# Mutations in a minibinder against a DUF1795 domain protein

The target was a DUF1795 domain-containing protein from a Chloroflexota bacterium.

Target sequence: MEPRQVPGQTPLAVYRDSIHGLALLYPDWWQAFDSPTGKLFSPGNLDTFISLEASSLGMRVAARDLPELEKGFLTGLRNMPDSELLSHEVFDGGIVLGLDARQRYDGKKRWVRLLYRGELQVRLIAQGATEPEFDFWLPSFNPAMTSFVFDAIVMPTESY

Starting minibinder: HKEEEDEDEEEEERTNEENRELLILMLQIQDVLYELRKAIRKGDEEKVKKLLEELYELFEKLKDMSPGNDHWAGDYIDLIFELLDELIKR

This is the structural model for those sequences.
């Protein structure tokens, strides 16, 4: 086996989606894969990854919508087979709204974050193929999950 | 269960609080970026100056809160300045 990279010392690359106006940081040696709705980054085991999916909801999301969005989010997580919700949080950052959760699922561990700005929904998932794998890669997950930014240049002039 | 789980439960609560504080900081940064775009487009130089000062203060707070030794806060700050530079050029 090639020497495994130390997650906290790996240089970071920038991913940008100029269509939706998004950016985040990820480990520069991870493989990147396209999906119909976004991007997936993995160190090699495809059950261990950071993923980003973006879509337009066709309607604006406001802070008053958060309670109903939270109910749907938690119901969806609880309906996953062999799952355990570890923690969750709702946040209202003004322009950006979000839902956050950590869960065990089918022997895996996930960090799921939903972000809302205007009509745009972004789903970030950091998943470890096992709980120890998640813990091992957490220093790489933290920058990606936390560095996410909506690109101010692409924001619609009339959507706020 | 309480005696054996007290340390783990307290550590989890402390970690969750730190994560929430970091998230709030990141959201504050994005709010400032949004207001900065508006001020730049209006040509409101005084507000741009105030917002840049506020952004700098948030960056210093982020550097103090960065996890581990990888110091990713610097990479993030570089990304934000790249985005701002692109905003100004447009």
């Amino acid at each position: 086996m090639e020497p495994r990279q130390v997650p906290g010392q790996t240089p970071l690359a920038v991913y940008r989606d100029s269509i939706h106006g998004l950016a985040l940081l990820y480990p520069d040696w991870w493989q990147a894969f396209d999906s119909p709705t976004g991007k997936l980054f993995s160190p090699g085991n495809l059950d261990t990854f950071i993923s980003l999916e973006a879509s337009s909801l066709g309607m604006r999301v406001a802070a008053r919508d958060l309670p109903e969005l939270e109910k749907g989010f938690l119901t969806g997580l609880r309906n996953m087979p062999d799952s355990e919700l570890l923690s969750h949080e709702v946040f209202d950052g003004g322009i950006v709204l979000g839902l956050d959760a950590r869960q065990r699922y089918d022997g895996k561990k996930r960090w799921v974050r939903l972000l809302y700005r205007g009509e745009l929904q972004v789903r970030l998932i950091a998943q470890g193929a096992t709980e120890p794998e998640f813990d091992f890669w957490l220093p790489s997950f933290n920058p990606a999950m936390t560095s996410f930014v909506f690109d101010a240049i692409v924001m619609p002039t009339e959507s706020y | 269960h309480k005696e054996e789980e007290d340390e783990d439960e307290e550590e989890e609560e402390r970690t969750n609080e730190e994560n929430r504080e970091l998230l709030i900081l990141m959201l504050q940064i994005q709010d400032v970026l949004y207001e900065l775009r508006k001020a730049i487009r209006k040509g409101d130089e005084e507000k741009v100056k105030k917002l840049l000062e506020e952004l700098y203060e948030l960056f210093e707070k982020l550097k103090d809160m960065s996890p581990g030794n990888d110091h990713w806060a610097g990479d993030y700050i570089d990304l934000i300045f790249e985005l701002l530079d692109e905003l100004i050029k447009r």

All structures and effects on binding described here were computed, and none was measured in an experiment.

## His71 to Trp

The first mutant changed His71, in the binder's third helix, to Trp. The histidine had no consistent contact with the target.

The mutation was expected to enhance affinity greatly. Trp71 lay against the target's Gly8, Gln9, Leu12 and Pro143, although binder Leu23 lost contact with target Arg113. The broad indole ring probably covered a partly nonpolar surface that the smaller, more polar histidine had left unused. This mutant became the template for further mutations.

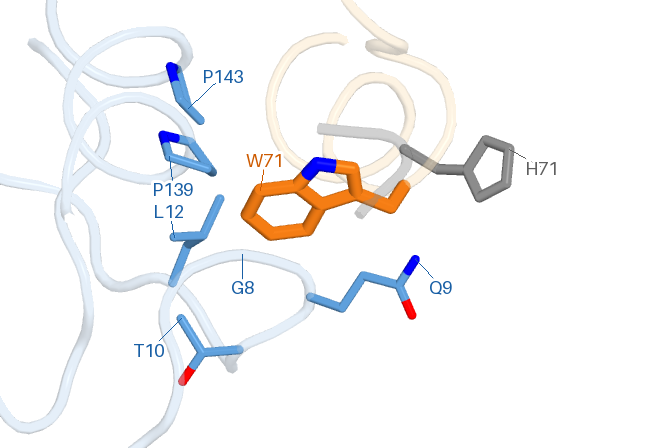
His71 to Trp near target Gly8, Gln9, Leu12 and Pro143, with the old side chain gray, the new one orange and target residues blue. Throughout, dashed lines are the polar contacts of just the one model drawn; the description keeps to bonds found in a majority of the models.

## Arg37 to Lys and Tyr76 to Leu

Arg37, in the binder's first helix, hydrogen-bonded to the target backbone at Ala152, Met155 and Pro156. Tyr76, in the third helix, rested on target Ser147.

Replacing them with Lys and Leu gave a mutant predicted to bind much worse. Lys37 bonded to the backbone of Ala152, Ile153 and Met155, and Leu76 still met Ser147, but binder Ile80 separated from target Val149. Either an altered hold on this target loop or looser packing could have been responsible.

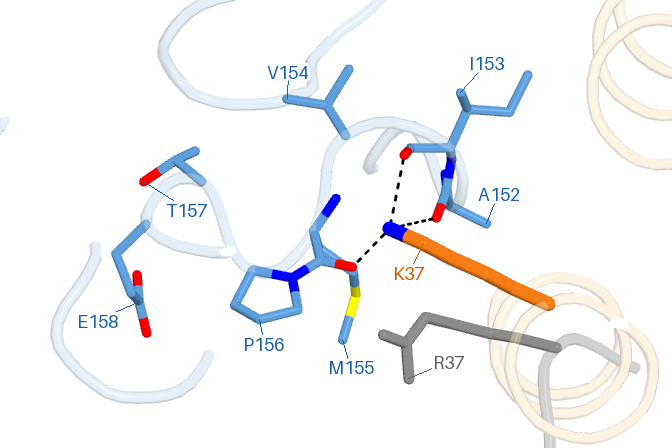
Arg37 to Lys beside the target segment from Ala152 to Glu158.

## Tyr76 to Ser

Binder Tyr76 was next changed alone, with serine replacing the ring that lay on target Ser147.

This mutant was predicted to bind far worse, and no reliable complex could be modelled. Serine retains a hydroxyl but almost none of tyrosine's bulk, which suggested that the ring was needed to fill space against the target or support the binder's fold.

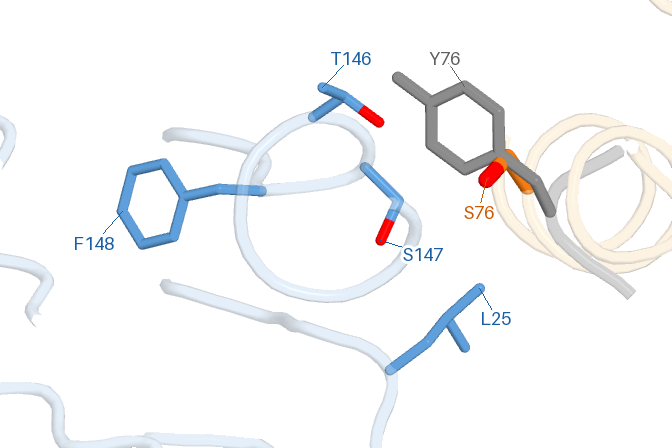
Tyr76 to Ser with target Leu25, Thr146, Ser147 and Phe148.

## Gln30 to Tyr and Ile80 to Tyr

Gln30, in the binder's first helix, contacted target Val96 and Val149 and hydrogen-bonded to the backbone of Phe148 and Phe150. Ile80 approached Val149 from the third helix.

Tyrosine at both positions was expected to reduce affinity sharply, and the binder's placement became uncertain. Two large rings converging on the same valine may have overcrowded the site, though neither mutation was tested separately.

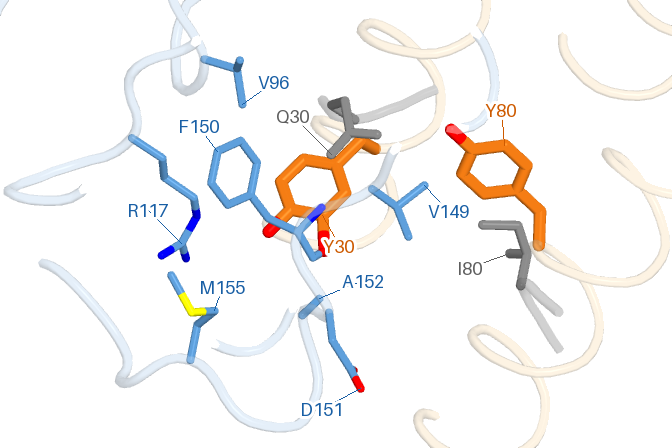
Gln30 to Tyr and Ile80 to Tyr around target Val96, Val149 and Phe150.

## Arg37 to Ala and Tyr76 to Leu

This mutant shortened binder Arg37, with its bonds to the target backbone, to Ala, and again put Leu in place of Tyr76 over target Ser147.

It was predicted to bind worse. Ala37 only grazed target Ala152, while Leu76 stayed on Ser147 and binder Ile80 again left target Val149. Alanine cannot form side-chain hydrogen bonds, yet the decline was smaller than with the Lys37 pairing, a difference the contacts did not explain.

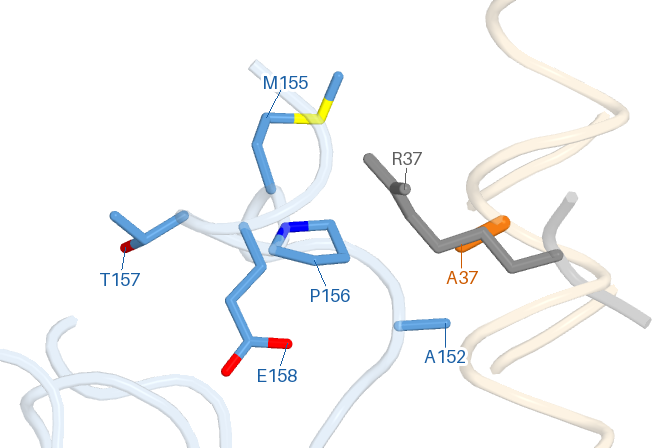
Arg37 to Ala near target Ala152, Met155 and Pro156.

## Leu83 to Lys

Leu83, in the binder's third helix, lay against target Asp151 and was changed to Lys.

A large reduction in affinity was expected. Despite its complementary charge, lysine made no salt bridge and only brushed the target's Ala23, Val149 and Asp151. Binder Glu86 lost its salt bridge to target Arg16, and binder Gln30 its bond to target Phe148. A positive charge was probably hard to accommodate among these nonpolar side chains and close to Arg16.

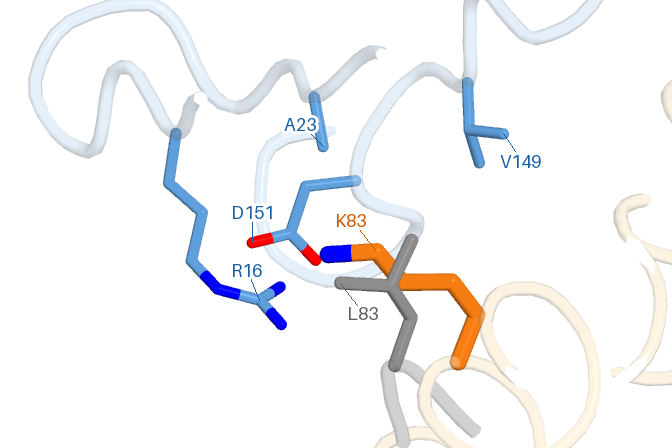
Leu83 to Lys among target Arg16, Ala23, Val149 and Asp151.

## Leu22 to Gly and Asp31 to Ala

Two residues of the binder's first helix were trimmed: Leu22, which packed against target Thr146, and Asp31, which lightly touched target Gly93 and Ile95.

The mutant was predicted to bind worse. Gly22 scarcely reached Thr146, Ala31 had no lasting contact, and binder Tyr34 parted from target Met155. Lost packing and glycine's tendency to destabilize helices were both plausible causes.

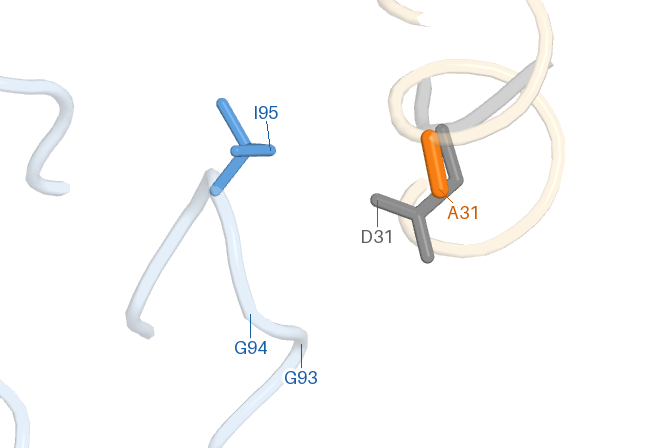
Asp31 to Ala facing target Gly93, Gly94 and Ile95.

## Arg37 to Lys

Here Lys alone replaced binder Arg37, the residue bonded to the target backbone at Ala152, Met155 and Pro156.

The mutation was expected to reduce affinity. Lys37 touched Met155 but made none of those hydrogen bonds. Since the positive charge was preserved, arginine's reach and branched array of donors seemed to matter. The larger decline when Tyr76 to Leu accompanied this mutation suggested that leucine carried a cost of its own.

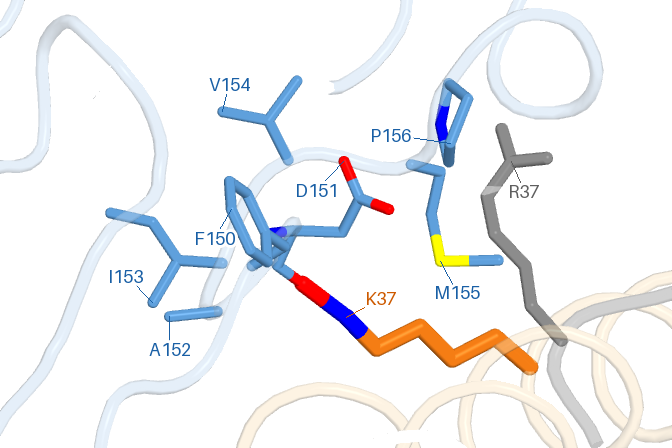
Arg37 to Lys alongside target residues Phe150 to Pro156.

## Glu82 to Gln

Glu82, in the binder's third helix, made only slight contact with target Arg16. Changing it to Gln removed the charge while preserving the shape.

The mutant was predicted to bind worse. Gln82 remained marginally in contact, but the binder shifted, losing interactions with the target's Val149, Ala152 and Met155. Attraction to Arg16 may have helped position the helix even without a steady salt bridge.

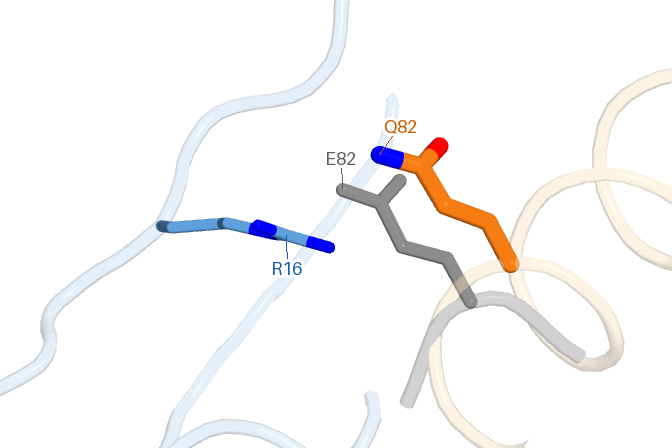
Glu82 to Gln beside target Arg16.

## Asp31 to Glu and Asp75 to Glu

Two binder aspartates were each lengthened by one methylene. Asp31 skimmed target Gly93 and Ile95, and Asp75, in the third helix, rested on target Leu12.

Together the mutations were expected to reduce affinity substantially. Glu31 packed against Ile95 and Glu75 kept Leu12, but binder Tyr34, Leu79 and Ile80 lost contact with target Met155, Ala23 and Val149, respectively. One or both longer chains may have kept neighboring residues from seating closely.

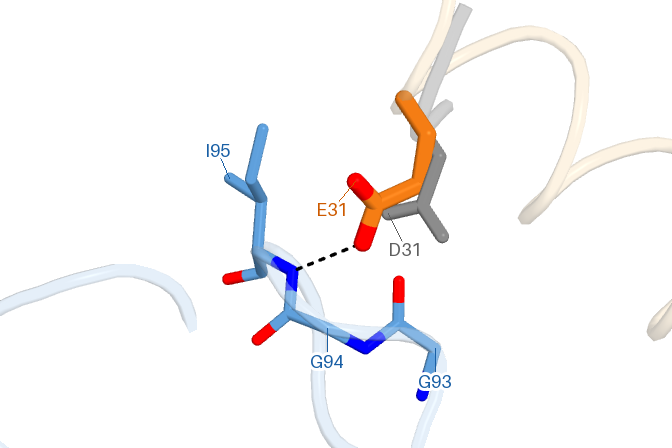
Asp31 to Glu next to target Gly93, Gly94 and Ile95.

## Arg37 to Tyr and Leu83 to Phe

Aromatic rings replaced binder Arg37, which bonded to the target's backbone, and Leu83, which lay on target Asp151.

This mutant was predicted to bind much worse. Phe83 reached the target's Arg16, Ala23, Val149 and Asp151, while Tyr37 merely brushed Ile153. The binder moved, and its Glu13 formed salt bridges with target Arg102 and Lys109. These additions apparently failed to offset the lost backbone bonds or the displacement, and the effect of Phe83 alone remained unknown.

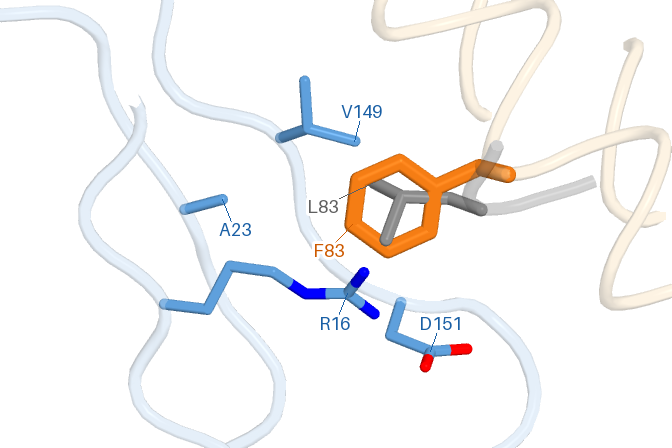
Leu83 to Phe among target Arg16, Ala23, Val149 and Asp151.

## Trp71 to Phe and Leu79 to Val

Both mutations placed smaller hydrophobic residues in the binder's third helix. Trp71 covered the target's Gly8, Gln9, Leu12 and Pro143, and Leu79 met Val14 and Ala23 on the target's strands.

Affinity was expected to fall steeply, and no dependable binding arrangement emerged. Phenylalanine offers less surface than tryptophan, and valine is shorter and less suited to a helix than leucine, so either could have undermined this side of the interface.

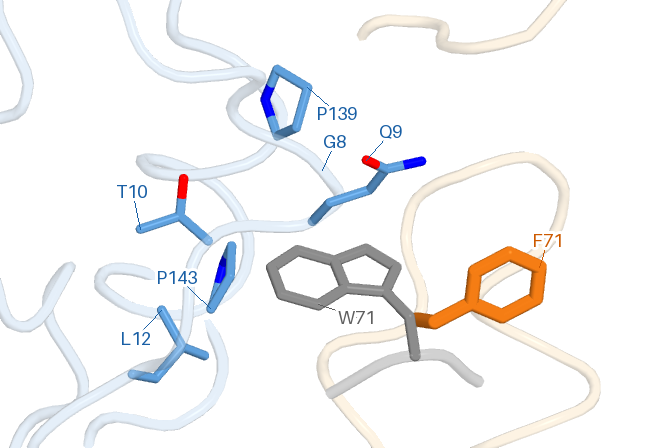
Trp71 to Phe near target Gly8, Gln9, Leu12 and Pro143.

## Glu12 to Tyr and Pro67 to Gln

Glu12, early in the binder's first helix, had a faint contact with target Leu86. Pro67, in the loop before the third helix, packed against target Asn142.

With Tyr and Gln at these positions, the mutant was predicted to bind far worse. Tyr12 settled on target Pro139, whereas Gln67 found no stable partner. Removing proline may have loosened the loop leading to Trp71, although the new tyrosine could also have contributed.

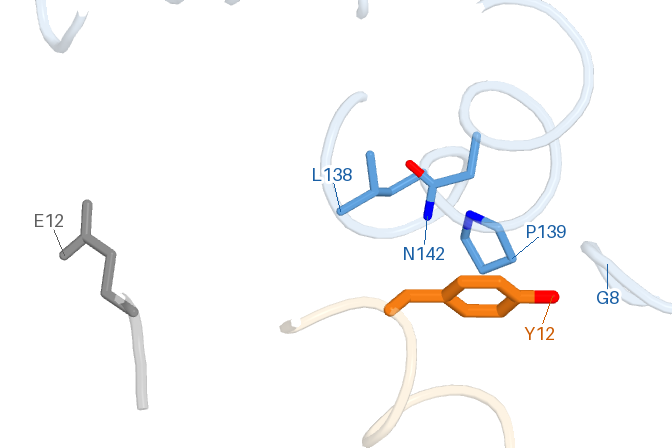
Glu12 to Tyr near target Gly8, Leu138, Pro139 and Asn142, with the old binder superimposed on the new pose.

## Ile24 to Lys and Gln30 to Glu

In the binder's first helix, Ile24 had no regular contact with the target. Gln30 lay on target Val96 and Val149 and bonded to the backbone of Phe148 and Phe150.

The pair was expected to enhance affinity. Lys24 also made no steady contact, while Glu30 packed against Val96 and Phe150 and retained the Phe150 backbone bond. Binder Leu23 gained target Arg113 and Phe148, and binder Asp31 packed against target Ile95. Binder Arg37 moved from target Ala152 and Met155 to the Phe150 backbone and a salt bridge with Asp151.

A carboxylate is a strong acceptor for a backbone NH, and lysine suits a solvent-facing position, so either mutation might have helped. This mutant became the new template.

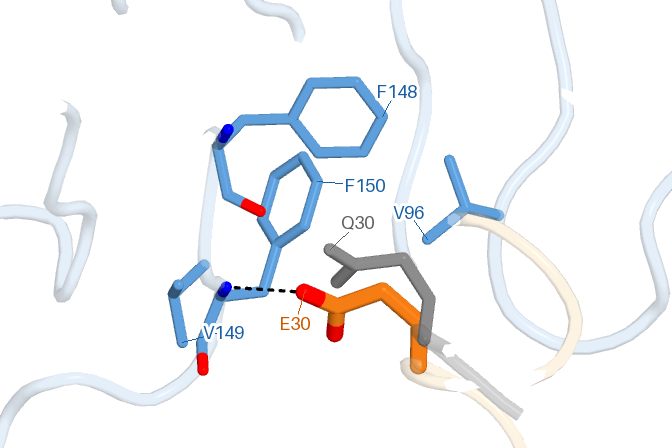
Gln30 to Glu with target Val96, Phe148, Val149 and Phe150.

## Leu79 to His and Glu86 to Lys

In the template's third helix, Leu79 packed against target Val14, while Glu86 formed a salt bridge with target Arg16 and touched Val154.

The mutant carrying His79 and Lys86 was predicted to bind much worse and could not be placed with confidence. A polar ring on a hydrophobic patch and a positive charge facing Arg16 were both likely liabilities.

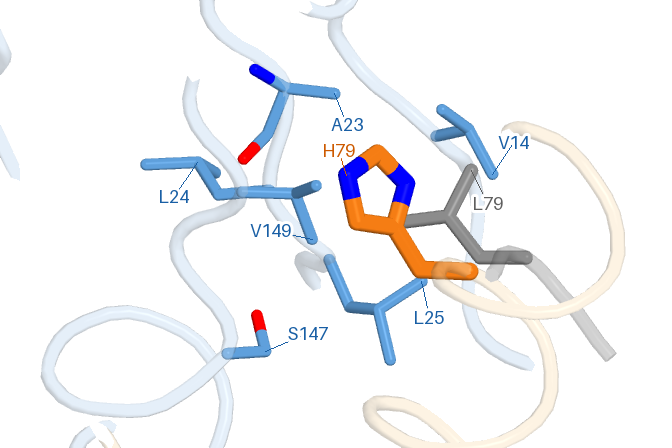
Leu79 to His near target Val14, Ala23 and Leu25, with the mutant superimposed on the template's pose.

## Leu23 to Val and Leu27 to Met

These leucines lay one turn apart in the binder's first helix. Leu23 contacted the target's Phe91, Arg113 and Phe148, and Leu27 its Phe91, Gly93 and Val96.

The mutations were expected to reduce affinity. Val23 no longer reached Phe148, while Met27 kept leucine's partners and added target Leu97. Binder Glu30 lost its bond to target Phe150, and binder Trp72 left target Thr146. The altered shapes may have reseated the helix at the expense of these contacts.

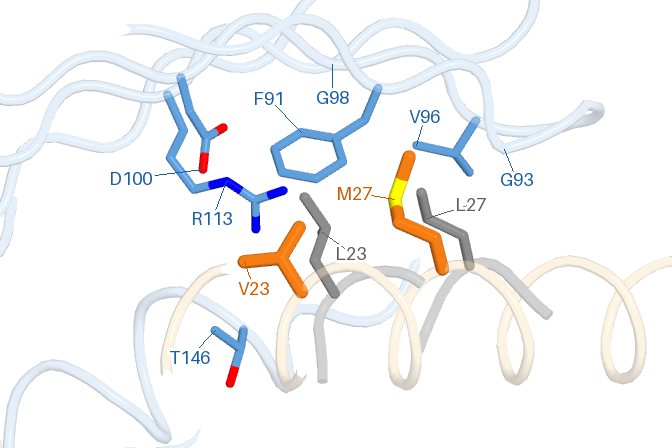
Leu23 to Val and Leu27 to Met against target Phe91, Gly93, Val96 and Arg113.

## Asn16 to Asp

Asn16, in the binder's first helix, had no persistent contact with the target and was changed to Asp.

The mutant was predicted to bind worse. Asp16 likewise stayed clear of the target, yet binder Leu23 and Leu83 lost contact with target Phe148 and Val149, respectively. No direct interaction explained the result, though added charge on an already acidic helix might have acted indirectly.

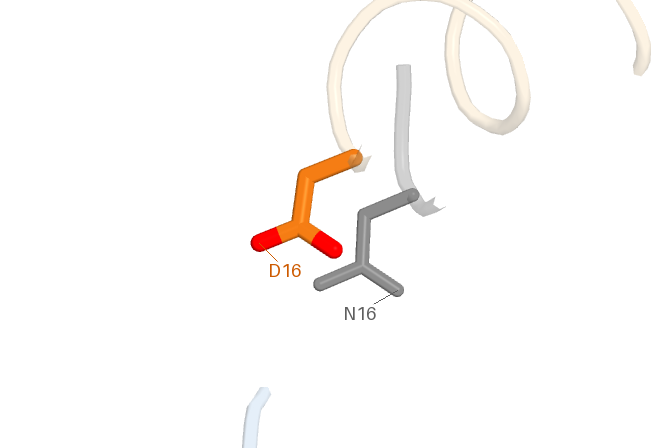
Asn16 to Asp, with no target residue close enough to be drawn.

## What the target favored

The best design carried His71 to Trp, Ile24 to Lys and Gln30 to Glu. Its interface was modelled with confidence, and it was predicted to bind far better than the starting minibinder.

Final sequence: HKEEEDEDEEEEERTNEENRELLKLMLQIEDVLYELRKAIRKGDEEKVKKLLEELYELFEKLKDMSPGNDWWAGDYIDLIFELLDELIKR

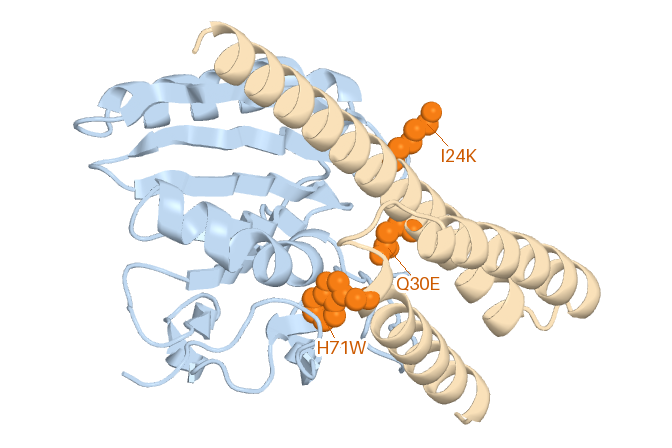
The final complex, with the target pale blue, the binder pale orange and the side chains that differ from the start shown as orange spheres.

On the binder's third helix, the predictions favored large aromatic residues: Trp71 over target Leu12 and Pro143, and Tyr76 against target Ser147 and Val149. Trp72 also lay on target Pro143 and Thr146, though it was never varied. Aliphatic Leu79, Ile80 and Leu83 suited the patch around target Val14 and Val149, with acidic Glu82 and Glu86 toward target Arg16.

On the first helix, the favored design placed Leu22 on target Thr146, and Leu23 and Leu27 on target Phe91 and its neighbors. Glu30 and Arg37 hydrogen-bonded to the target's loop backbone at Phe150, and arginine fared better than lysine at position 37.

The predictions argued against shrinking Tyr76, putting a positive charge at binder position 83 or neutralizing Glu82. Evidence from paired mutations also cautioned against trimming the hydrophobic contacts, crowding target Val149 with rings, lengthening Asp31 and Asp75, or replacing Pro67. Added contacts alone did not ensure better predicted binding, particularly when existing packing or backbone hydrogen bonds were lost.